User: The target is the ribonuclease VapC from the Bacteroidota/Chlorobiota group: MIVVDTDVVSAFWIRGGRTSVARQARKRDGDWVVPPLWRSEFRSVLRQYLVGGYVSLGQALWFAEKAEADLRGRERATGTADVLRLVERTGHSAYDCEYVALAEAEGARLVTGDRTVARLFPTTAVLLEDFAAGG

The starting binder is a nanobody, numbered sequentially along its chain: QVQLQESGGGLVQAGGSLRLSCAASGSLDGLQEMDWDRQAPGKQRELVATISIAGETDYADSVKGRFTISRDNAKNTVYLQMNSLKPEDTAVYYCNAGLYISADDWETYWGQGTQVTVSS

Backbone model:
């Protein structure tokens, strides 16, 4: 079981340069867990593709529907105190700290597309490319 | 189901240009990429150009700098602009579309092809 961030979910569902690595990560560990925040973040990703003219509304709805169905029952709440302790310690985004706090609470790795998160939380977080390669 | 209709093929002199079109219809909600492939007589089909739903492109080395793939999302149409054509580019050009049906299920749909002939 791993916690994944929205960059990993997006790479998995929306074909682009990171899709093959995200699929390798899924083959290594397909037991994905997310905080409820992921829904709003994924919608924000889809907004970028809609406004940029890359996808139709029907396509964006398809991505949202499939990703939400895949993660049904996989959302786990994160305690406010755990998130704010990470914010106090690092000064980092509460949004990113929510993913890290969940991974810590579950005793799991956070697989992330964000090099800054991987650097700030090296015992909990691992970069997507490193995880896919065995690291 | 997805249907693909290619157009724009023909006879052109070396150094000339052609623009191929591929209009897609049907259920496109799971669309991930669209490609142009080509097959010359007696040769295996080869990938020419690809464009992902995110707009990322890639090309065969033999066509880099001469061919450009693009997509008009409003028309569900993909184009191949072929410049500086060579006799070696003579082939039937096929459009195809790759779609996820589910997380693990991929389907590919093919057009019927359009002939490109480049005379020396």
């Amino acid at each position: 079981m791993i916690v994944v961030d929205t960059d990993v979910v997006s790479a998995f569902w929306i074909r682009g340069g990171r899709t093959s690595v995200a699929r390798q990560a899924r083959k290594r560990d397909g037991d994905w867990v997310v905080p409820p925040l992921w829904r709003s973040e994924f919608r924000s990703v889809l907004r970028q593709y809609l406004v940029g003219g890359y996808v139709s509304l029907g396509q964006a709805l398809w991505f949202a529907e499939k990703a939400e169905a895949d993660l049904r029952g996989r959302e786990r709440a994160t305690g406010t105190a755990d998130v704010l302790r990470l914010v106090e310690r690092t000064g980092h985004s509460a949004y990113d700290c929510e993913y890290v706090a969940l991974a810590e609470a579950e005793g799991a790795r956070l697989v992330t597309g964000d090099r800054t998160v991987a650097r700030l939380f090296p015992t909990t977080a691992v970069l997507l490319e490193d995880f896919a390669a065995g690291g | 189901q997805v249907q693909l209709q290619e157009s724009g093929g023909g006879l052109v002199q070396a150094g000339g240009s052609l623009r191929l079109s591929c209009a897609a219809s049907g259920s496109l909600d799971g669309l991930q990429e669209m490609d142009w492939d080509r097959q010359a007589p007696g040769k295996q089909r080869e990938l020419v150009a690809t464009i992902s739903i995110a707009g990322e492109t890639d090309y065969a080395d033999s066509v880099k700098g001469r061919f450009t793939i693009s997509r008009d999302n409003a028309k569900n149409t993909v184009y191949l602009q072929m410049n500086s054509l060579k006799p070696e580019d003579t082939a039937v050009y096929y459009c195809n579309a790759g779609l996820y049906i589910s997380a693990d299920d991929w389907e590919t749909y093919w057009g019927q092809g359009t002939q490109v002939t480049v005379s020396s």

Where do they meet?

Expert: The target's site includes helical residues such as Phe12, Trp13, Arg23, Tyr49, Gln59, Trp62 and Phe63, plus loops at Ile14 to Gly17 and Gly53 to Val55. All structures and binding outcomes here are computational estimates, and none has been measured. Each candidate is compared with the reference, the best design so far.

User: The binder's Ala103, in CDR3, rests against the target's Phe12 and Trp13, and its backbone hydrogen-bonds to Arg23. What does Ala103→Val do?

Expert: Computed binding stays about level, so the reference stands. Valine keeps the same contacts, and its extra carbons apparently add little.

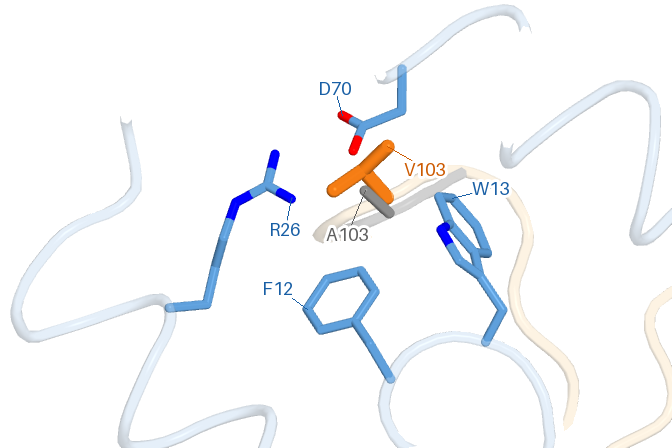
Ala103→Val near the target's Phe12 and Trp13, with the old side chain gray, the new one orange and target residues blue. These views use one predicted model apiece and draw its polar contacts as dashes; the text counts only contacts that most of the models share.

User: Ile53, in CDR2, lies against the target's Val55. How does Ile53→Glu fare?

Expert: It is predicted to bind worse and is dropped. The glutamate cannot be placed reliably, but a charge probably suits this nonpolar contact poorly.

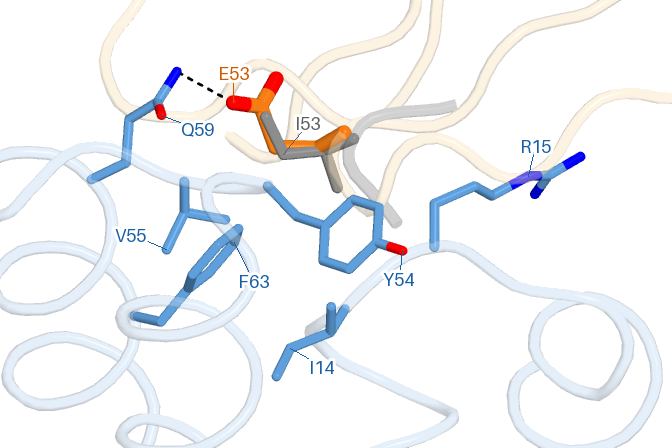
Ile53→Glu beside the target's Val55 and Phe63.

User: CDR2's Glu56 touches the target's Gly16 and hydrogen-bonds to the backbone of Gly17. What about Glu56→Asn?

Expert: The prediction hardly moves, and Glu56 stays. Asparagine still touches Gly16 but loses the Gly17 bond, while the binder's Ala54 gains a backbone hydrogen bond with the target's Arg15. The two changes may cancel.

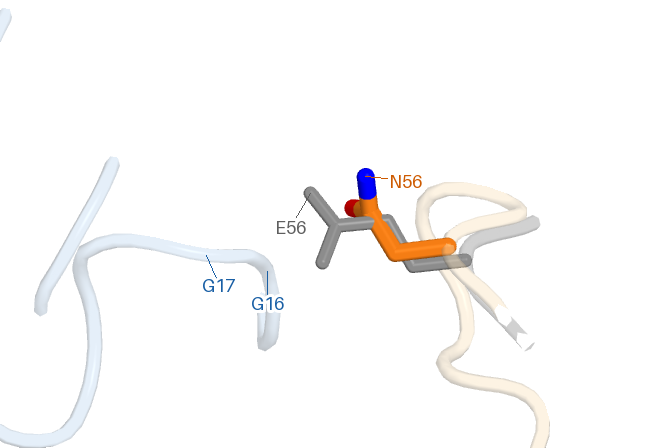
Glu56→Asn with the target's Gly16 and Gly17.

User: Gly30, in CDR1, only grazes the target's Trp62. What happens with Gly30→Ile?

Expert: Computed binding goes down, so glycine remains. The new geometry is uncertain. There may be little room here, or the loop may need glycine's flexibility.

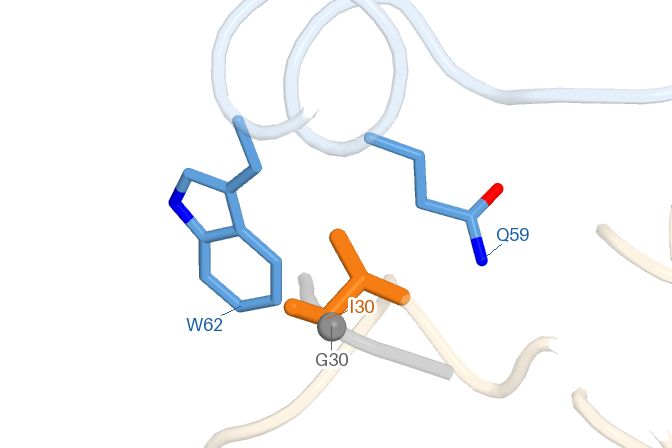
Gly30→Ile near the target's Gln59 and Trp62.

User: Back at Ile53, which meets the target's Val55, what does Ile53→Ala give?

Expert: The modelled interface deteriorates, and isoleucine is kept. No dependable pose emerges, but with both alanine and glutamate falling short, the position seems to need nonpolar bulk.

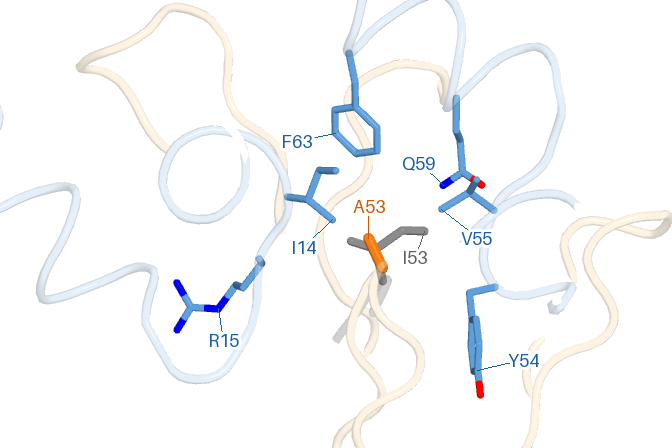
Ile53→Ala alongside the target's Val55 and Phe63.

User: CDR3's Ile101 brushes the target's Trp62 and Lys66. Does Ile101→Val matter?

Expert: Predicted binding is essentially unchanged, as is the reference. Valine's placement is unclear, though a residue so peripheral probably has little to lose.

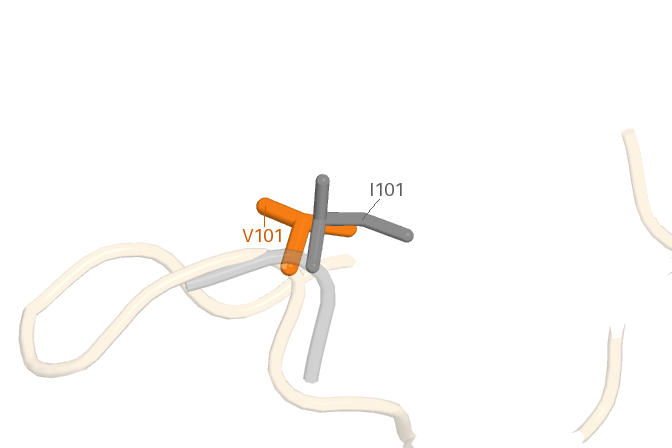
Ile101→Val, with no target residue close enough to be drawn.

User: Ala54, in CDR2, sits against the target's Tyr49. What comes of Ala54→Gly?

Expert: The candidate is predicted to bind about as well and is not adopted. Its contacts are uncertain, but the result suggests that alanine's methyl contributes little.

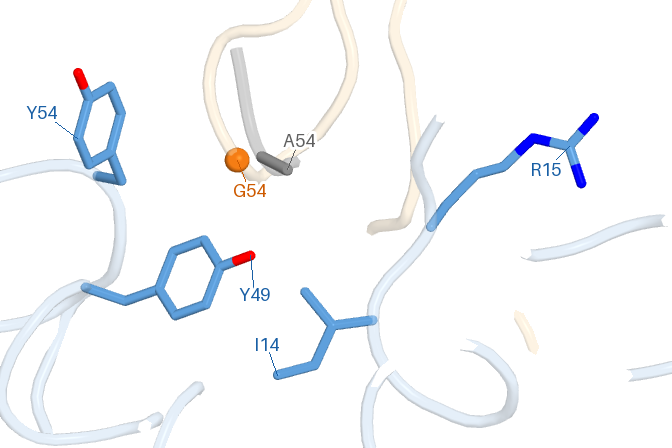
Ala54→Gly near the target's Ile14, Tyr49 and Tyr54.

User: And Ala54→Leu, at that same contact with Tyr49?

Expert: This is predicted to bind more tightly and becomes the reference. Leucine reaches the target's Ile14 and Tyr54 as well as Tyr49. Filling that hydrophobic patch likely outweighs the loss of a hydrogen bond from the binder's Ser52 to the target's Arg15 backbone.

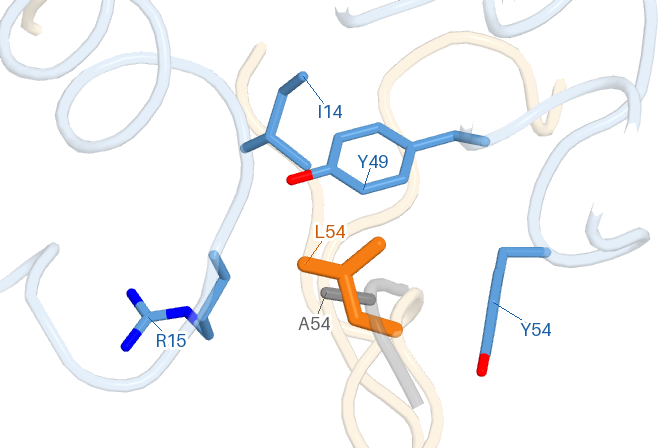
Ala54→Leu among the target's Ile14, Tyr49 and Tyr54.

User: With Leu54 now touching the target's Ile14, Tyr49 and Tyr54, what does Leu54→Phe do?

Expert: Computed binding drops sharply, and leucine stays. The model offers no trustworthy pose, though a rigid ring may be too large or the wrong shape.

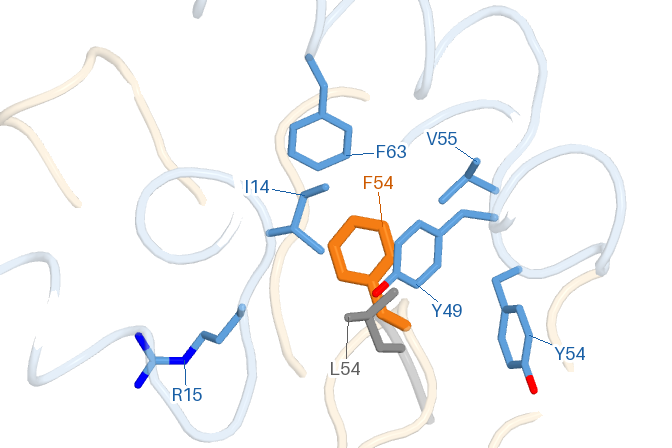
Leu54→Phe with the target's Ile14, Tyr49 and Tyr54.

User: Trp106, in CDR3, leans on the target's Arg15. How does Trp106→Glu turn out?

Expert: The modelled interface improves greatly, making this the new reference. Glutamate forms a salt bridge with the target's Arg23. The binder's Tyr100 gains a hydrogen bond to the Phe12 backbone and contact with Trp13, while Ala103 loses its backbone bond to Arg23. Charge pairing is a plausible cause, perhaps aided by CDR3 settling differently.

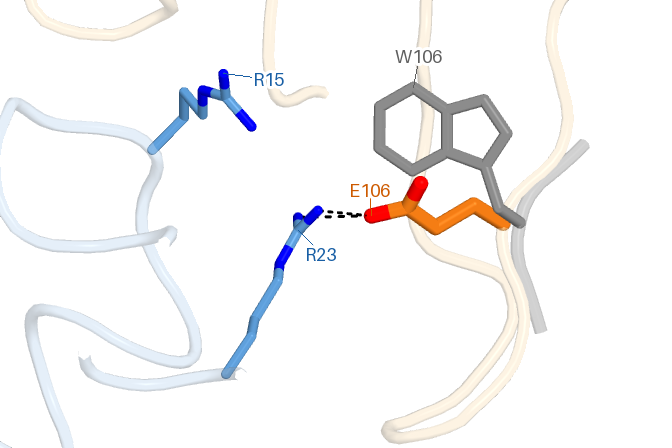
Trp106→Glu with the target's Arg15 and Arg23.

User: That Tyr100 contacts the target's Trp13, Arg23 and Trp62, and hydrogen-bonds to Arg23 and the Phe12 backbone. What about Tyr100→Met?

Expert: It is predicted to bind better and is carried forward. Methionine gives up both hydrogen bonds but nestles against Phe12, Trp13, Arg23 and Trp62. A flexible nonpolar chain probably fits this largely aromatic cluster more closely.

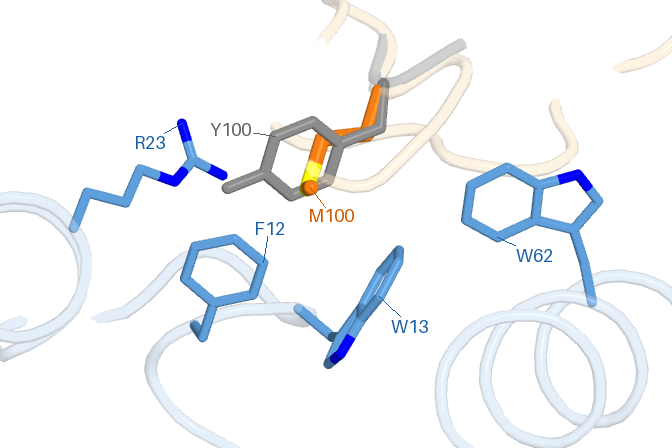
Tyr100→Met amid the target's Phe12, Trp13, Arg23 and Trp62.

User: Gly30 now lightly touches the target's Trp62 and Phe63. What is the effect of Gly30→Trp?

Expert: The mutation is expected to hurt badly and is discarded. Tryptophan has no well-defined placement. As with isoleucine, crowding or a strained loop could be responsible.

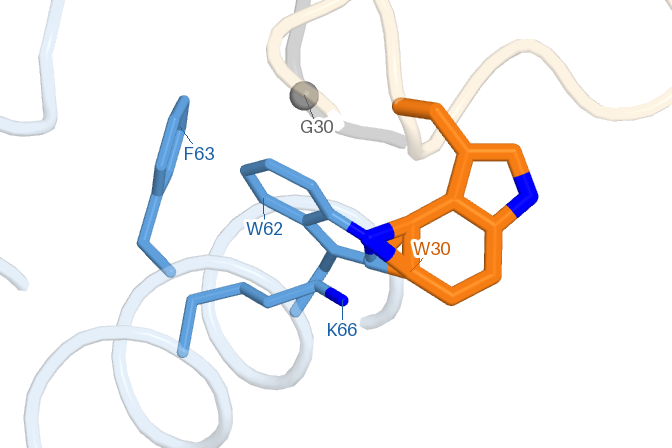
Gly30→Trp near the target's Trp62, Phe63 and Lys66.

User: Leu54 still meets the target's Ile14, Tyr49 and Tyr54. How does Leu54→Phe do in the current reference?

Expert: Again it is predicted to bind far more weakly, so Leu54 remains. The ring keeps those partners and adds Arg15. The binder's framework Asn73 gains contact with the target's Tyr54, but Glu56 loses its bond to Gly17. The ring may displace CDR2, although the contacts alone don't explain so large a loss.

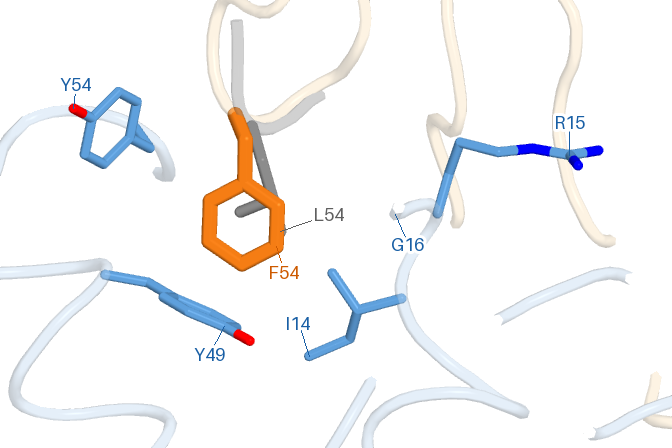
Leu54→Phe with the target's Ile14, Arg15, Tyr49 and Tyr54.

User: What about Gly30→Phe, where glycine skims the target's Trp62 and Phe63?

Expert: Computed binding goes down steeply, and Gly30 is retained. The pose is unresolved, but every bulky replacement here has lost ground, suggesting a need for smallness or backbone freedom.

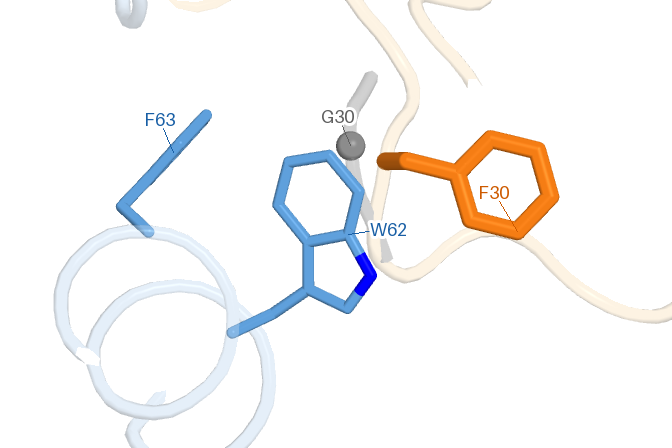
Gly30→Phe beside the target's Trp62 and Phe63.

User: CDR2's Ser52 now makes only slight contact with the target's Arg15. What does Ser52→Met change?

Expert: Predicted binding is much the same, so serine stays. Methionine lies along Arg15 and Gly16, but this polar loop may offer it little to bury.

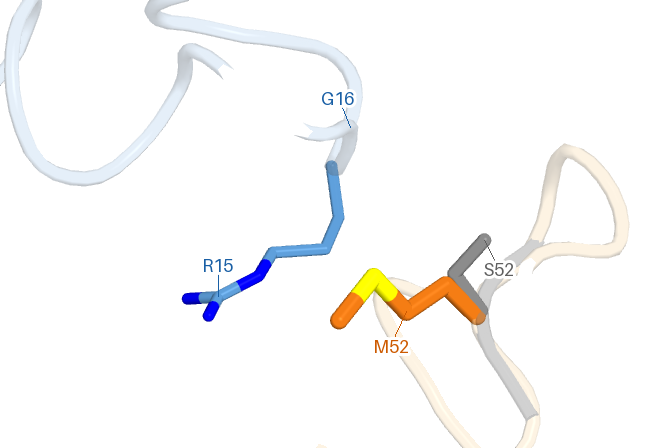
Ser52→Met next to the target's Arg15 and Gly16.

User: Met100 sits among the target's Phe12, Trp13, Arg23 and Trp62. How does Met100→Glu compare?

Expert: The modelled interface deteriorates severely, and methionine is kept. Glutamate's position is uncertain. Burying a charge among aromatic rings likely costs more than the nearby arginine can repay.

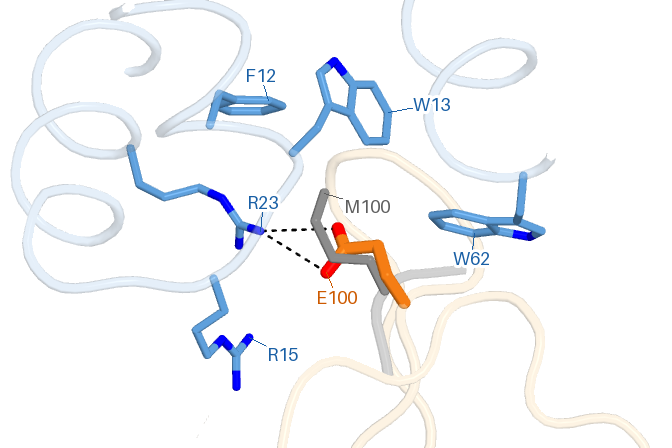
Met100→Glu with the target's Phe12, Trp13, Arg23 and Trp62.

User: Ile101 remains in glancing contact with the target's Trp62 and Lys66. What does Ile101→Val do in this background?

Expert: Computed binding holds steady, leaving the reference as it is. Valine grazes the same residues, consistent with a position at the rim.

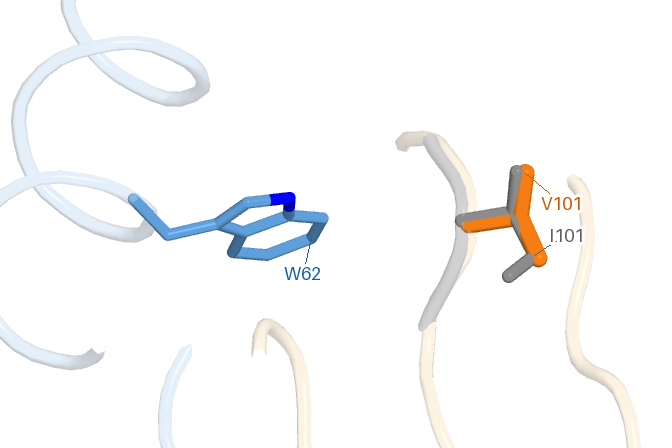
Ile101→Val near the target's Trp62.

User: Which design is best overall?

Expert: The one carrying Ala54→Leu, Trp106→Glu and Tyr100→Met. It is predicted to bind far better than the start, with a confidently modelled interface.

Its sequence is: QVQLQESGGGLVQAGGSLRLSCAASGSLDGLQEMDWDRQAPGKQRELVATISILGETDYADSVKGRFTISRDNAKNTVYLQMNSLKPEDTAVYYCNAGLMISADDEETYWGQGTQVTVSS

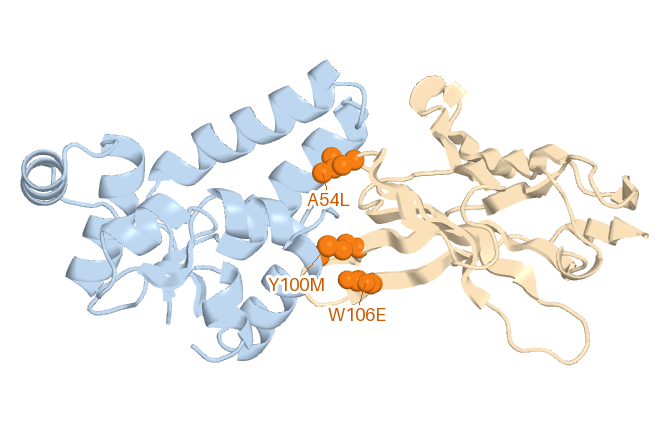
The final complex, with the target pale blue, the binder pale orange and side chains that differ from the start as orange spheres.

User: So what does this target want from a binder?

Expert: The predictions favor well-fitted nonpolar side chains with charged partners nearby. That means methionine at binder position 100 against the target's Phe12, Trp13 and Trp62, leucine at 54 against Ile14, Tyr49 and Tyr54, and isoleucine at 53 against Val55 and Phe63. Glutamate at 106 pairs with Arg23 and brings a large predicted gain. The binder's Gln32 and Glu33 also engage the target's Arg15, though neither is varied here.

Positions 52, 56, 101 and 103 appear to tolerate the substitutions tried, without benefit. The predictions argue against bulk in place of Gly30, phenylalanine at 54, shrinking Ile53, and glutamate at the hydrophobic positions 53 and 100.